# A nanobody against the helical face of a YolD-like protein

The surface covered by this nanobody is mostly helical. It offers exposed aromatic rings flanked by charged side chains, and it borders a short strand and loop. The target is a YolD-like family protein from Staphylococcus, possibly a single domain of it.

Target sequence: LDDQLTVLNEKVNWKKFFKEKAIVTYWKQGYYYQHEAYIKTVDTFNQVIISSNEDGNETMEIPMKNIKDIE

Starting nanobody: QVQLQESGGGLEQAGDSLRLSCAASGLTFSTNSFGWFRQAPGKEREFVAYINSKGSFTYYTNSVKGRFTISRDNAKNTVYLQMNSLKPEDTAVYYCARVEWIYSGGDFEPYFYWGQGTQVTVSS

Predicted complex (target, then binder):
């Protein structure tokens, strides 16, 4: 479990550092969804990632606890 | 003091395979993360591959996915880069790096501690 959290954080860090589009698989209201986006910010205090489209004008917050995987 | 020594570079034909080695000393190998980078003439150093301390996560630049494999051997304190299906555009000096993630300013930033480099040349 702790190893999975560490790996997820490393994926986030690399995707952010290289500014690469990611596919985020996350849990919401009984289903898993996939969200293609850039990871703009990691809010470590609130434990969320803030993702955006390429232009940065559409954003979405995803709680890290709800993230199953990042590609 | 930390020392990284790359070896295994050489002159290859397109389609060949080559394995690079990075011997690490002056650190506790099993708790450190490493990467391979490369620098072609006239270009900036670019990321190639990463492996975390446990070997449970690897990450590759898109141009090498499926062709290159990073691995580690804790008993030999060595990181490897297996390069298959080599292309002329893989020609570069390849650098091993220790990768340390440091929390600063509300974010994690990677810091790289570089080896000396080994030349890989791929002719068509």
């Amino acid at each position: 479990l702790d190893d999975q959290l560490t790996v997820l954080n490393e994926k986030v860090n690399w995707k952010k550092f290289f500014k690469e589009k990611a596919i985020v698989t996350y849990w919401k209201q009984g289903y898993y969804y996939q969200h293609e986006a850039y990871i703009k910010t990691v809010d470590t205090f609130n434990q969320v990632i803030i993702s955006s489209n390429e232009d940065g004008n559409e954003t979405m917050e995803i709680p890290m606890k709800n993230i199953k995987d990042i590609e | 003091q930390v020392q990284l020594q790359e070896s295994g570079g050489g002159l290859e034909q397109a389609g060949d395979s080559l394995r690079l080695s990075c011997a690490a000393s002056g650190l506790t190998f099993s708790t450190n993360s490493f990467g391979w980078f490369r620098q072609a003439p006239g270009k900036e150093r670019e990321f190639v591959a990463y492996i975390n301390s446990k070997g449970s996560f690897t990450y590759y630049t898109n141009s090498v996915k499926g062709r290159f494999t990073i691995s580690r051997d804790n008993a030999k304190n060595t990181v490897y880069l297996q390069m298959n299906s080599l292309k002329p555009e893989d020609t570069a000096v390849y650098y091993c790096a220790r990768v340390e993630w440091i929390y600063s300013g509300g974010d994690f930033e990677p810091y790289f501690y570089w080896g000396q480099g080994t030349q890989v040349t791929v002719s068509s």

Numbering runs sequentially along each chain and follows no antibody scheme. Every structure and outcome here is a computed prediction, and none rests on a binding measurement.

In the starting model, the binder's CDR2 lies along target D3, V7, E10 and K11. Target W14 is surrounded by binder F47, Y50, Y59, V99, W101 and F112, while CDR3 also reaches target K16, F17 and T44. Each candidate is made from the best design so far, called the running best, and compared with it.

## The outer loop and the helical face

The first candidate changes Y to D at position 103, and it is predicted to bind about as strongly as the starting design. Binder Y103, in CDR3, rests against target T44 and hydrogen bonds to it, whereas the short aspartate finds no stable partner. This peripheral contact seems to contribute little here. The starting design remains the running best.

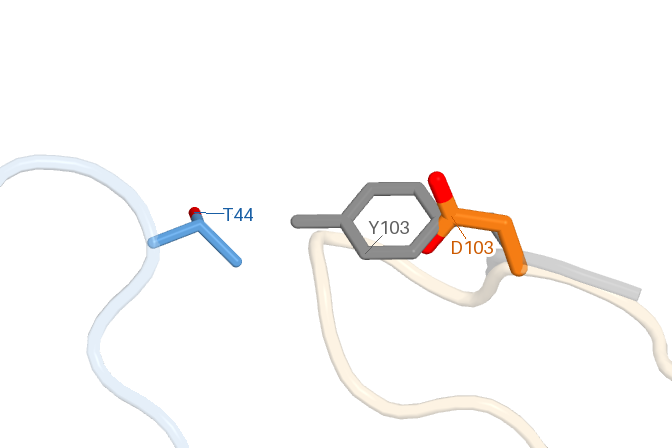
Y to D at position 103 near target T44, with the old side chain gray, the new one orange and the target blue, as in all close-ups. These views use one predicted model apiece and draw its polar contacts as dashes; a bond that most other predictions lack is treated as absent in the text.

Checked in silico, F to L at position 57 with F to E at position 112 looks like a downgrade. In CDR2, leucine keeps the phenylalanine's contacts with target E10 and K11 but misses V7. In CDR3, glutamate abandons target W14 and F17, and binder V99 also leaves W14. Either lost ring could be responsible, and the pair is dropped.

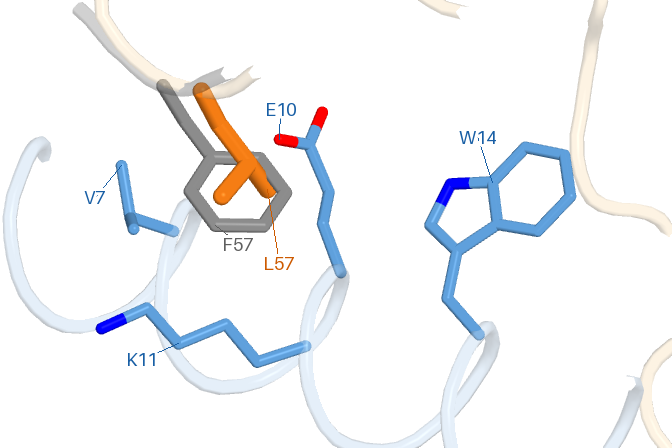
F to L at position 57, with target V7, E10, K11 and W14.

Judged against the running best, S to I at position 56 confers improved predicted binding. The CDR2 serine only grazes target V7, while isoleucine packs against both V7 and D3. Its branched hydrocarbon probably covers nonpolar surface that serine leaves exposed. This candidate becomes the running best.

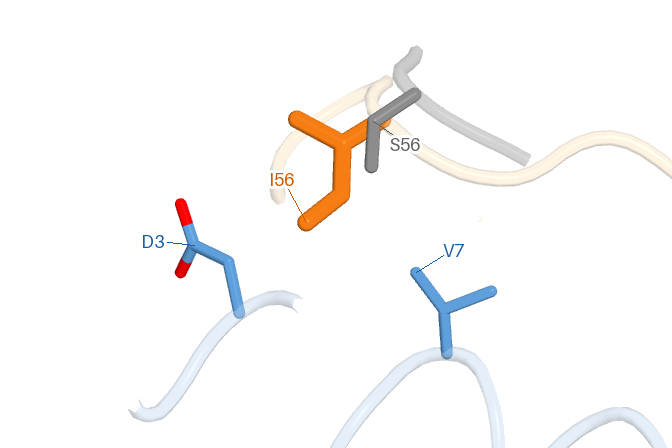
S to I at position 56, with target D3 and V7.

The next candidate combines Y to E at position 50 with P to I at position 110, and is predicted to be much the weaker binder. Binder Y50 normally hydrogen bonds to target E10 and lies against W14, while P110 rests on target F17. The variant cannot be placed reliably on the target. Glutamate might repel E10, and removing proline might loosen CDR3, but the effects cannot be separated. Neither substitution is kept.

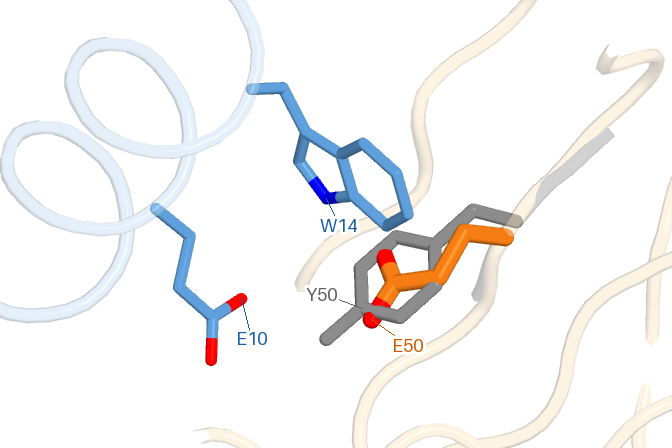
Y to E at position 50, with target E10 and W14.

## Around the target's W14 and K16

A variant with Y to I at position 59 and F to Q at position 108 is expected to bind about as strongly as the running best. At the end of CDR2, isoleucine retains contact with target W14 but gives up the tyrosine's packing on F18 and hydrogen bond to E20. In CDR3, both residues at position 108 merely brush the target. The pair is not adopted.

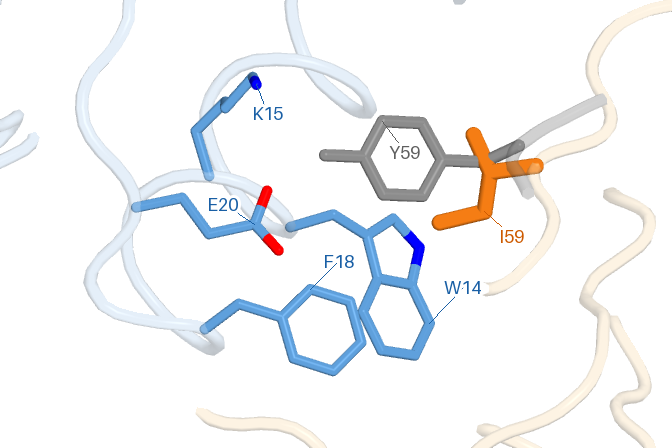
Y to I at position 59, with target W14, K15, F18 and E20.

Modelled alone, F to Q at position 108 also looks like a wash. Phenylalanine skims target N13, and glutamine skims N13 and K16. Neither engages firmly, which may explain why an aromatic ring and a polar amide are interchangeable here. F108 stays.

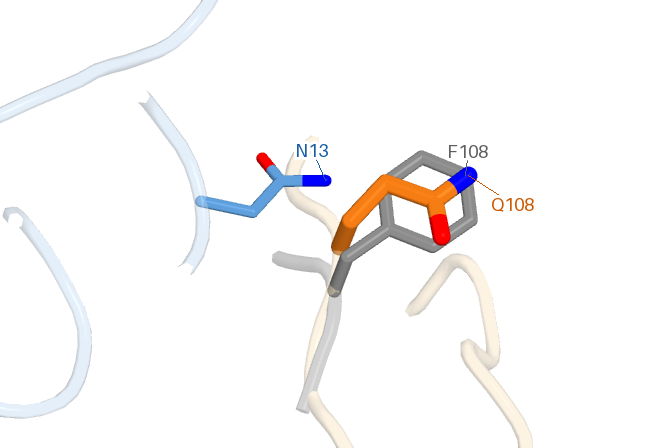
F to Q at position 108, with target N13.

Against the running best, V to M at position 99 with D to W at position 107 gives diminished predicted binding. Methionine touches target W14 as valine does. Tryptophan leans on target K16 but cannot form the aspartate's salt bridge, and binder F112 loses both W14 and F17. The bulkier residues may disturb the fit of CDR3, though neither can be singled out. Both are discarded.

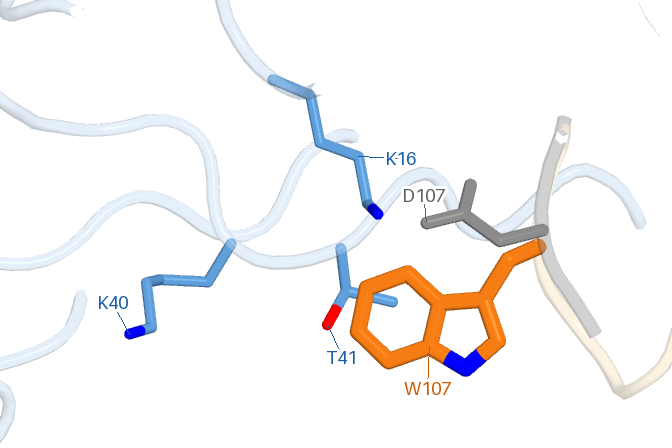
D to W at position 107, with target K16, K40 and T41.

The candidate with T to D at position 31 is computed to be neither stronger nor weaker. This CDR1 position makes no lasting contact with the target as either residue, so the added charge has no evident partner. The running best is unchanged.

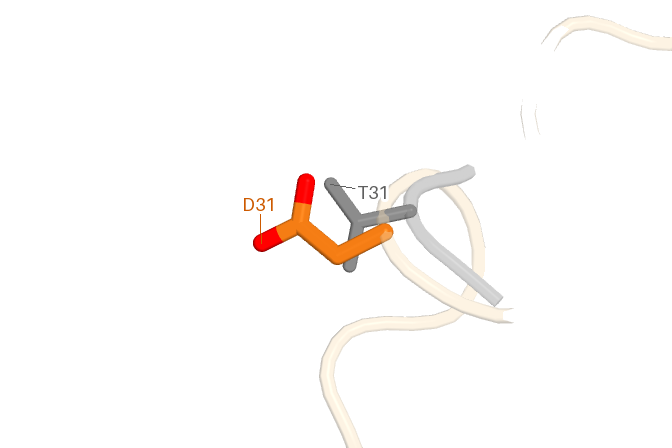
T to D at position 31, with no target residue close enough to be drawn.

## Side chains along the helix

The variant with F to V at position 57 is predicted to bind far less strongly. Phenylalanine spans target V7, E10 and K11, while valine touches T6, V7 and E10 and misses K11. A compact, branched residue seems a poor replacement for a flat ring lying along the helix, even though both are hydrophobic. It is rejected.

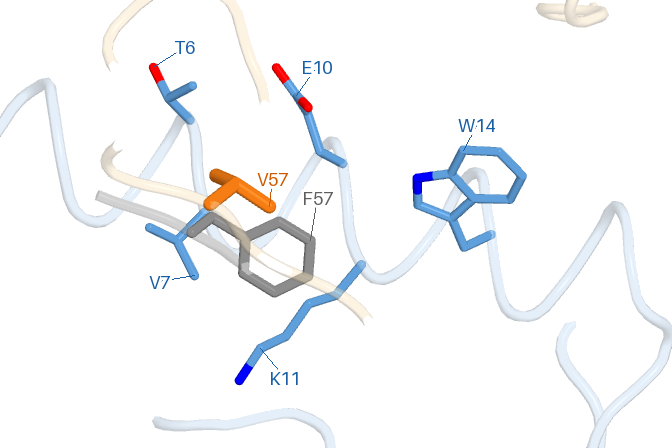
F to V at position 57, with target T6, V7, E10, K11 and W14.

In silico, F to E at position 57 looks like a large downgrade too. No dependable bound arrangement emerges, so the new contacts are unknown. The substitution removes the ring and would put a carboxylate near target E10, a plausible liability despite the neighboring K11. The running best keeps F57.

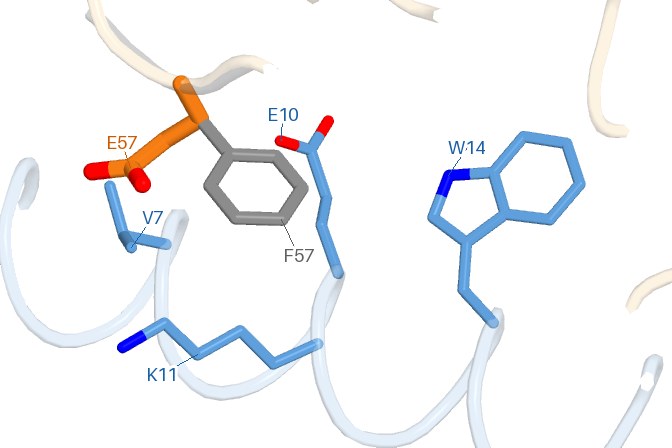
F to E at position 57, with the variant laid onto the earlier design's pose beside target V7, E10, K11 and W14.

Together, I to S at position 56 and W to F at position 101 confer greatly diminished predicted binding. Serine gives up the packing on target D3 and V7, undoing the earlier gain. In CDR3, phenylalanine still meets target N13 and W14, but binder F112 slips off W14. The smaller ring may add to the loss, although it is not examined alone. The pair is set aside.

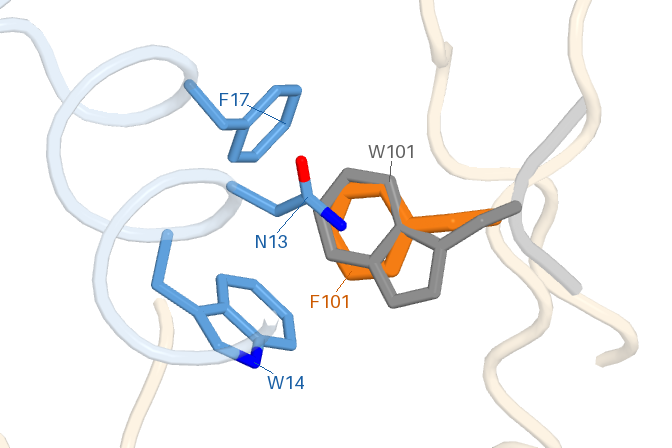
W to F at position 101, with target N13, W14 and F17.

Built from the same running best, the variant with D to N at position 107 is expected to bind about equally well. The salt bridge to target K16 becomes a hydrogen bond with some packing. A neutral polar partner apparently serves this lysine as well as a charged one. D107 is retained.

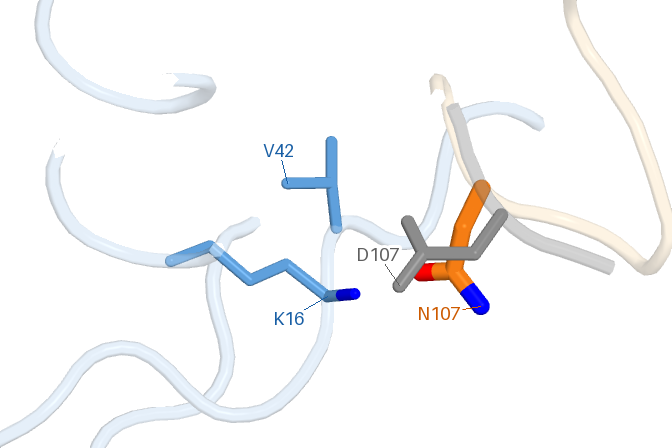
D to N at position 107, with target K16 and V42.

## From the helix to the strand

The candidate with F to Y at position 57 and F to T at position 108 is predicted to bind more strongly. Tyrosine preserves the ring's contacts with target V7, E10 and K11. Threonine, where phenylalanine hardly touched the target, settles against V42 and T44. Its backbone hydrogen bonds to target K16 and the V42 backbone, and its side chain to that backbone and T44. Binder Y103 also engages target D43. The new contacts suggest that a smaller residue lets CDR3 approach the strand, but neither substitution is isolated. Both enter the running best.

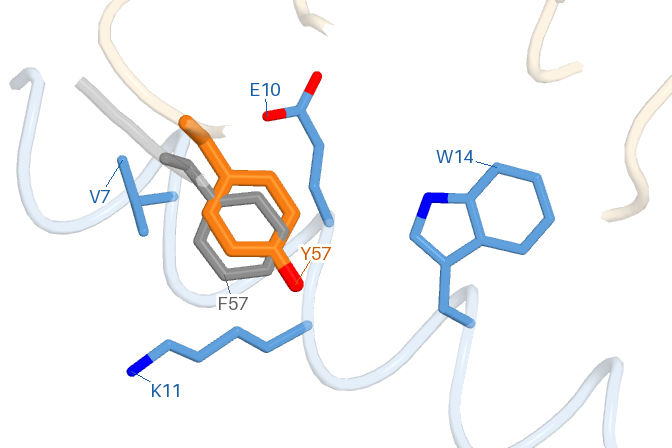
F to Y at position 57, with target V7, E10, K11 and W14.

When modelled, Y to D at position 59 looks like a severe downgrade. Aspartate touches and hydrogen bonds to target W14, but it loses F18 and brings a negative charge close to E20, formerly a hydrogen bond partner. Binder Y50 also lets go of target E10, and I56 of D3. Repulsion may be displacing CDR2, and the substitution is dropped.

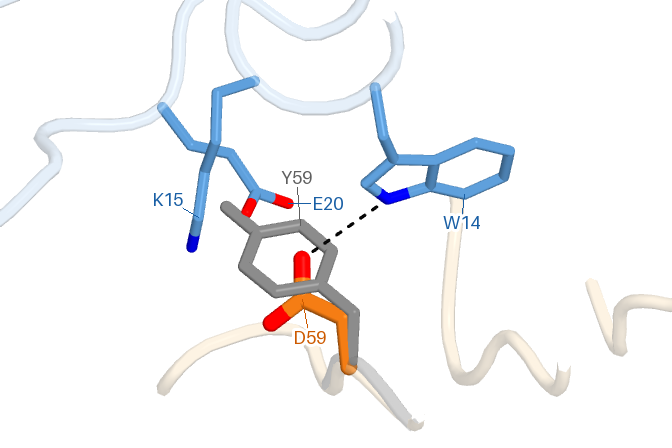
Y to D at position 59, with the old binder laid onto the new pose beside target W14, K15 and E20.

Relative to the running best, Y to G at position 57 confers weaker predicted binding. Glycine has no side chain to cover target V7, E10 and K11, and only grazes the first two. Y57 stays. The penalty is milder than valine's in the earlier background, so the ring appears valuable, but size alone does not order its replacements.

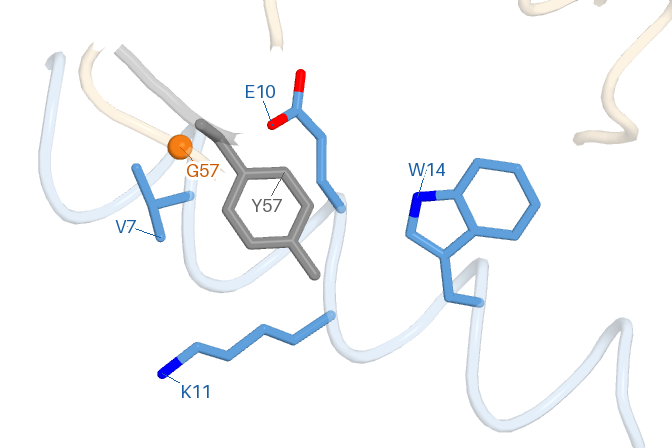
Y to G at position 57, with target V7, E10, K11 and W14.

The candidate with Y to I at position 59, this time alone, is predicted to be the stronger binder. Isoleucine packs on target W14 and again forgoes F18 and E20, so the contacts do not explain the gain. The same substitution brought no benefit alongside Q108 in an earlier design, which suggests that its value depends on the surrounding residues. It joins the running best.

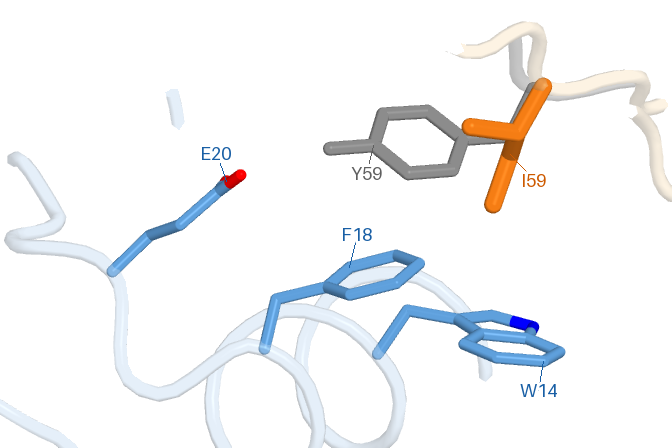
Y to I at position 59, with target W14, F18 and E20.

In this new background, the variant with T to D at position 31 is expected to bind about as strongly as its parent. Both residues again stay clear of the target, and the substitution is not carried forward.

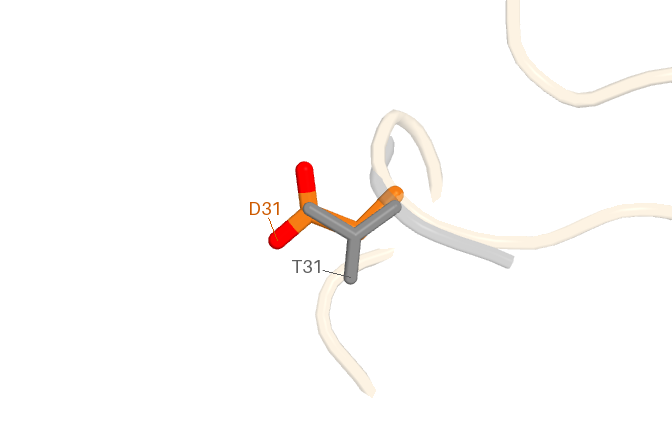
T to D at position 31, with no target residue near enough to appear.

Checked computationally, Y to W at position 50 looks like a downgrade. Tryptophan still packs on target W14 but loses the tyrosine's hydrogen bond to E10. Binder S33 picks up a bond to E10, while N52 loses that residue and V99 loses W14. The larger ring probably crowds a closely fitted polar site, and Y50 is kept.

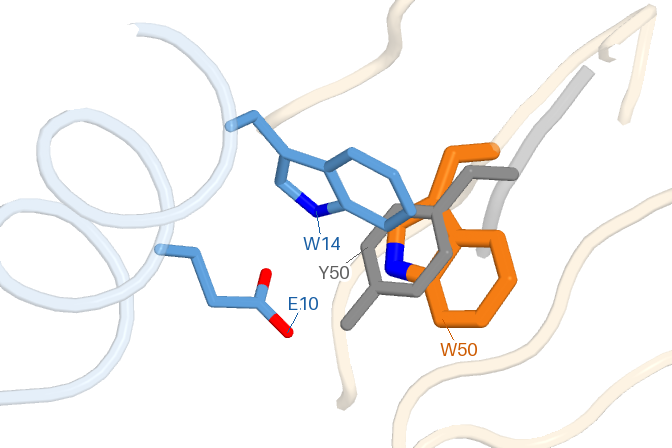
Y to W at position 50, with target E10 and W14.

Compared with the running best, T to V at position 108 confers no clear change in predicted binding. Valine packs on target N13 and V42 and keeps the backbone hydrogen bond to K16, but the bonds to the V42 backbone disappear. Binder Y103 shifts from target D43 and F45 to N13 and T44. Since valine resembles threonine in shape, compactness may matter more here than the hydroxyl. T108 remains.

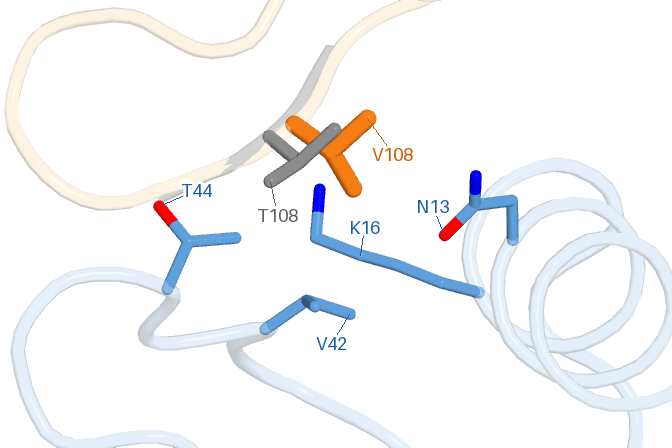
T to V at position 108, with target N13, K16, V42 and T44.

## The interface as a whole

The best design overall carries S to I at position 56, F to Y at position 57, Y to I at position 59 and F to T at position 108. It is predicted to bind far better than the starting nanobody, with a confidently modelled interface.

Final sequence: QVQLQESGGGLEQAGDSLRLSCAASGLTFSTNSFGWFRQAPGKEREFVAYINSKGIYTIYTNSVKGRFTISRDNAKNTVYLQMNSLKPEDTAVYYCARVEWIYSGGDTEPYFYWGQGTQVTVSS

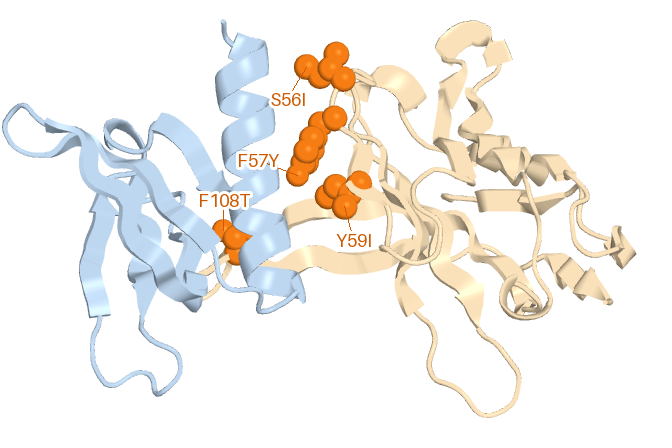
The whole final complex, with the target pale blue, the binder pale orange and the side chains that differ from the start as orange spheres.

The predictions favor a binder that surrounds target W14 and its neighbors F17 and F18 with nonpolar side chains, supplied here by F47, Y50, I59, V99, W101, P110 and F112. Along the helix, they favor isoleucine at binder position 56 over target D3 and V7, and an aromatic ring at position 57 across V7, E10 and K11. Binder Y50 and N52 provide hydrogen bonds to target E10, and K54 pairs with D3.

Toward the strand, the models accept aspartate or asparagine at binder position 107 facing target K16, and a compact threonine or valine at position 108 against V42. Binder position 31 tolerates an added charge, as does position 103 in the starting design.

The predictions disfavor acidic side chains near target E10 or E20, the loss of the ring at binder position 57, and a larger ring at position 50. Combinations that pull binder F112 away from target W14 also fare poorly.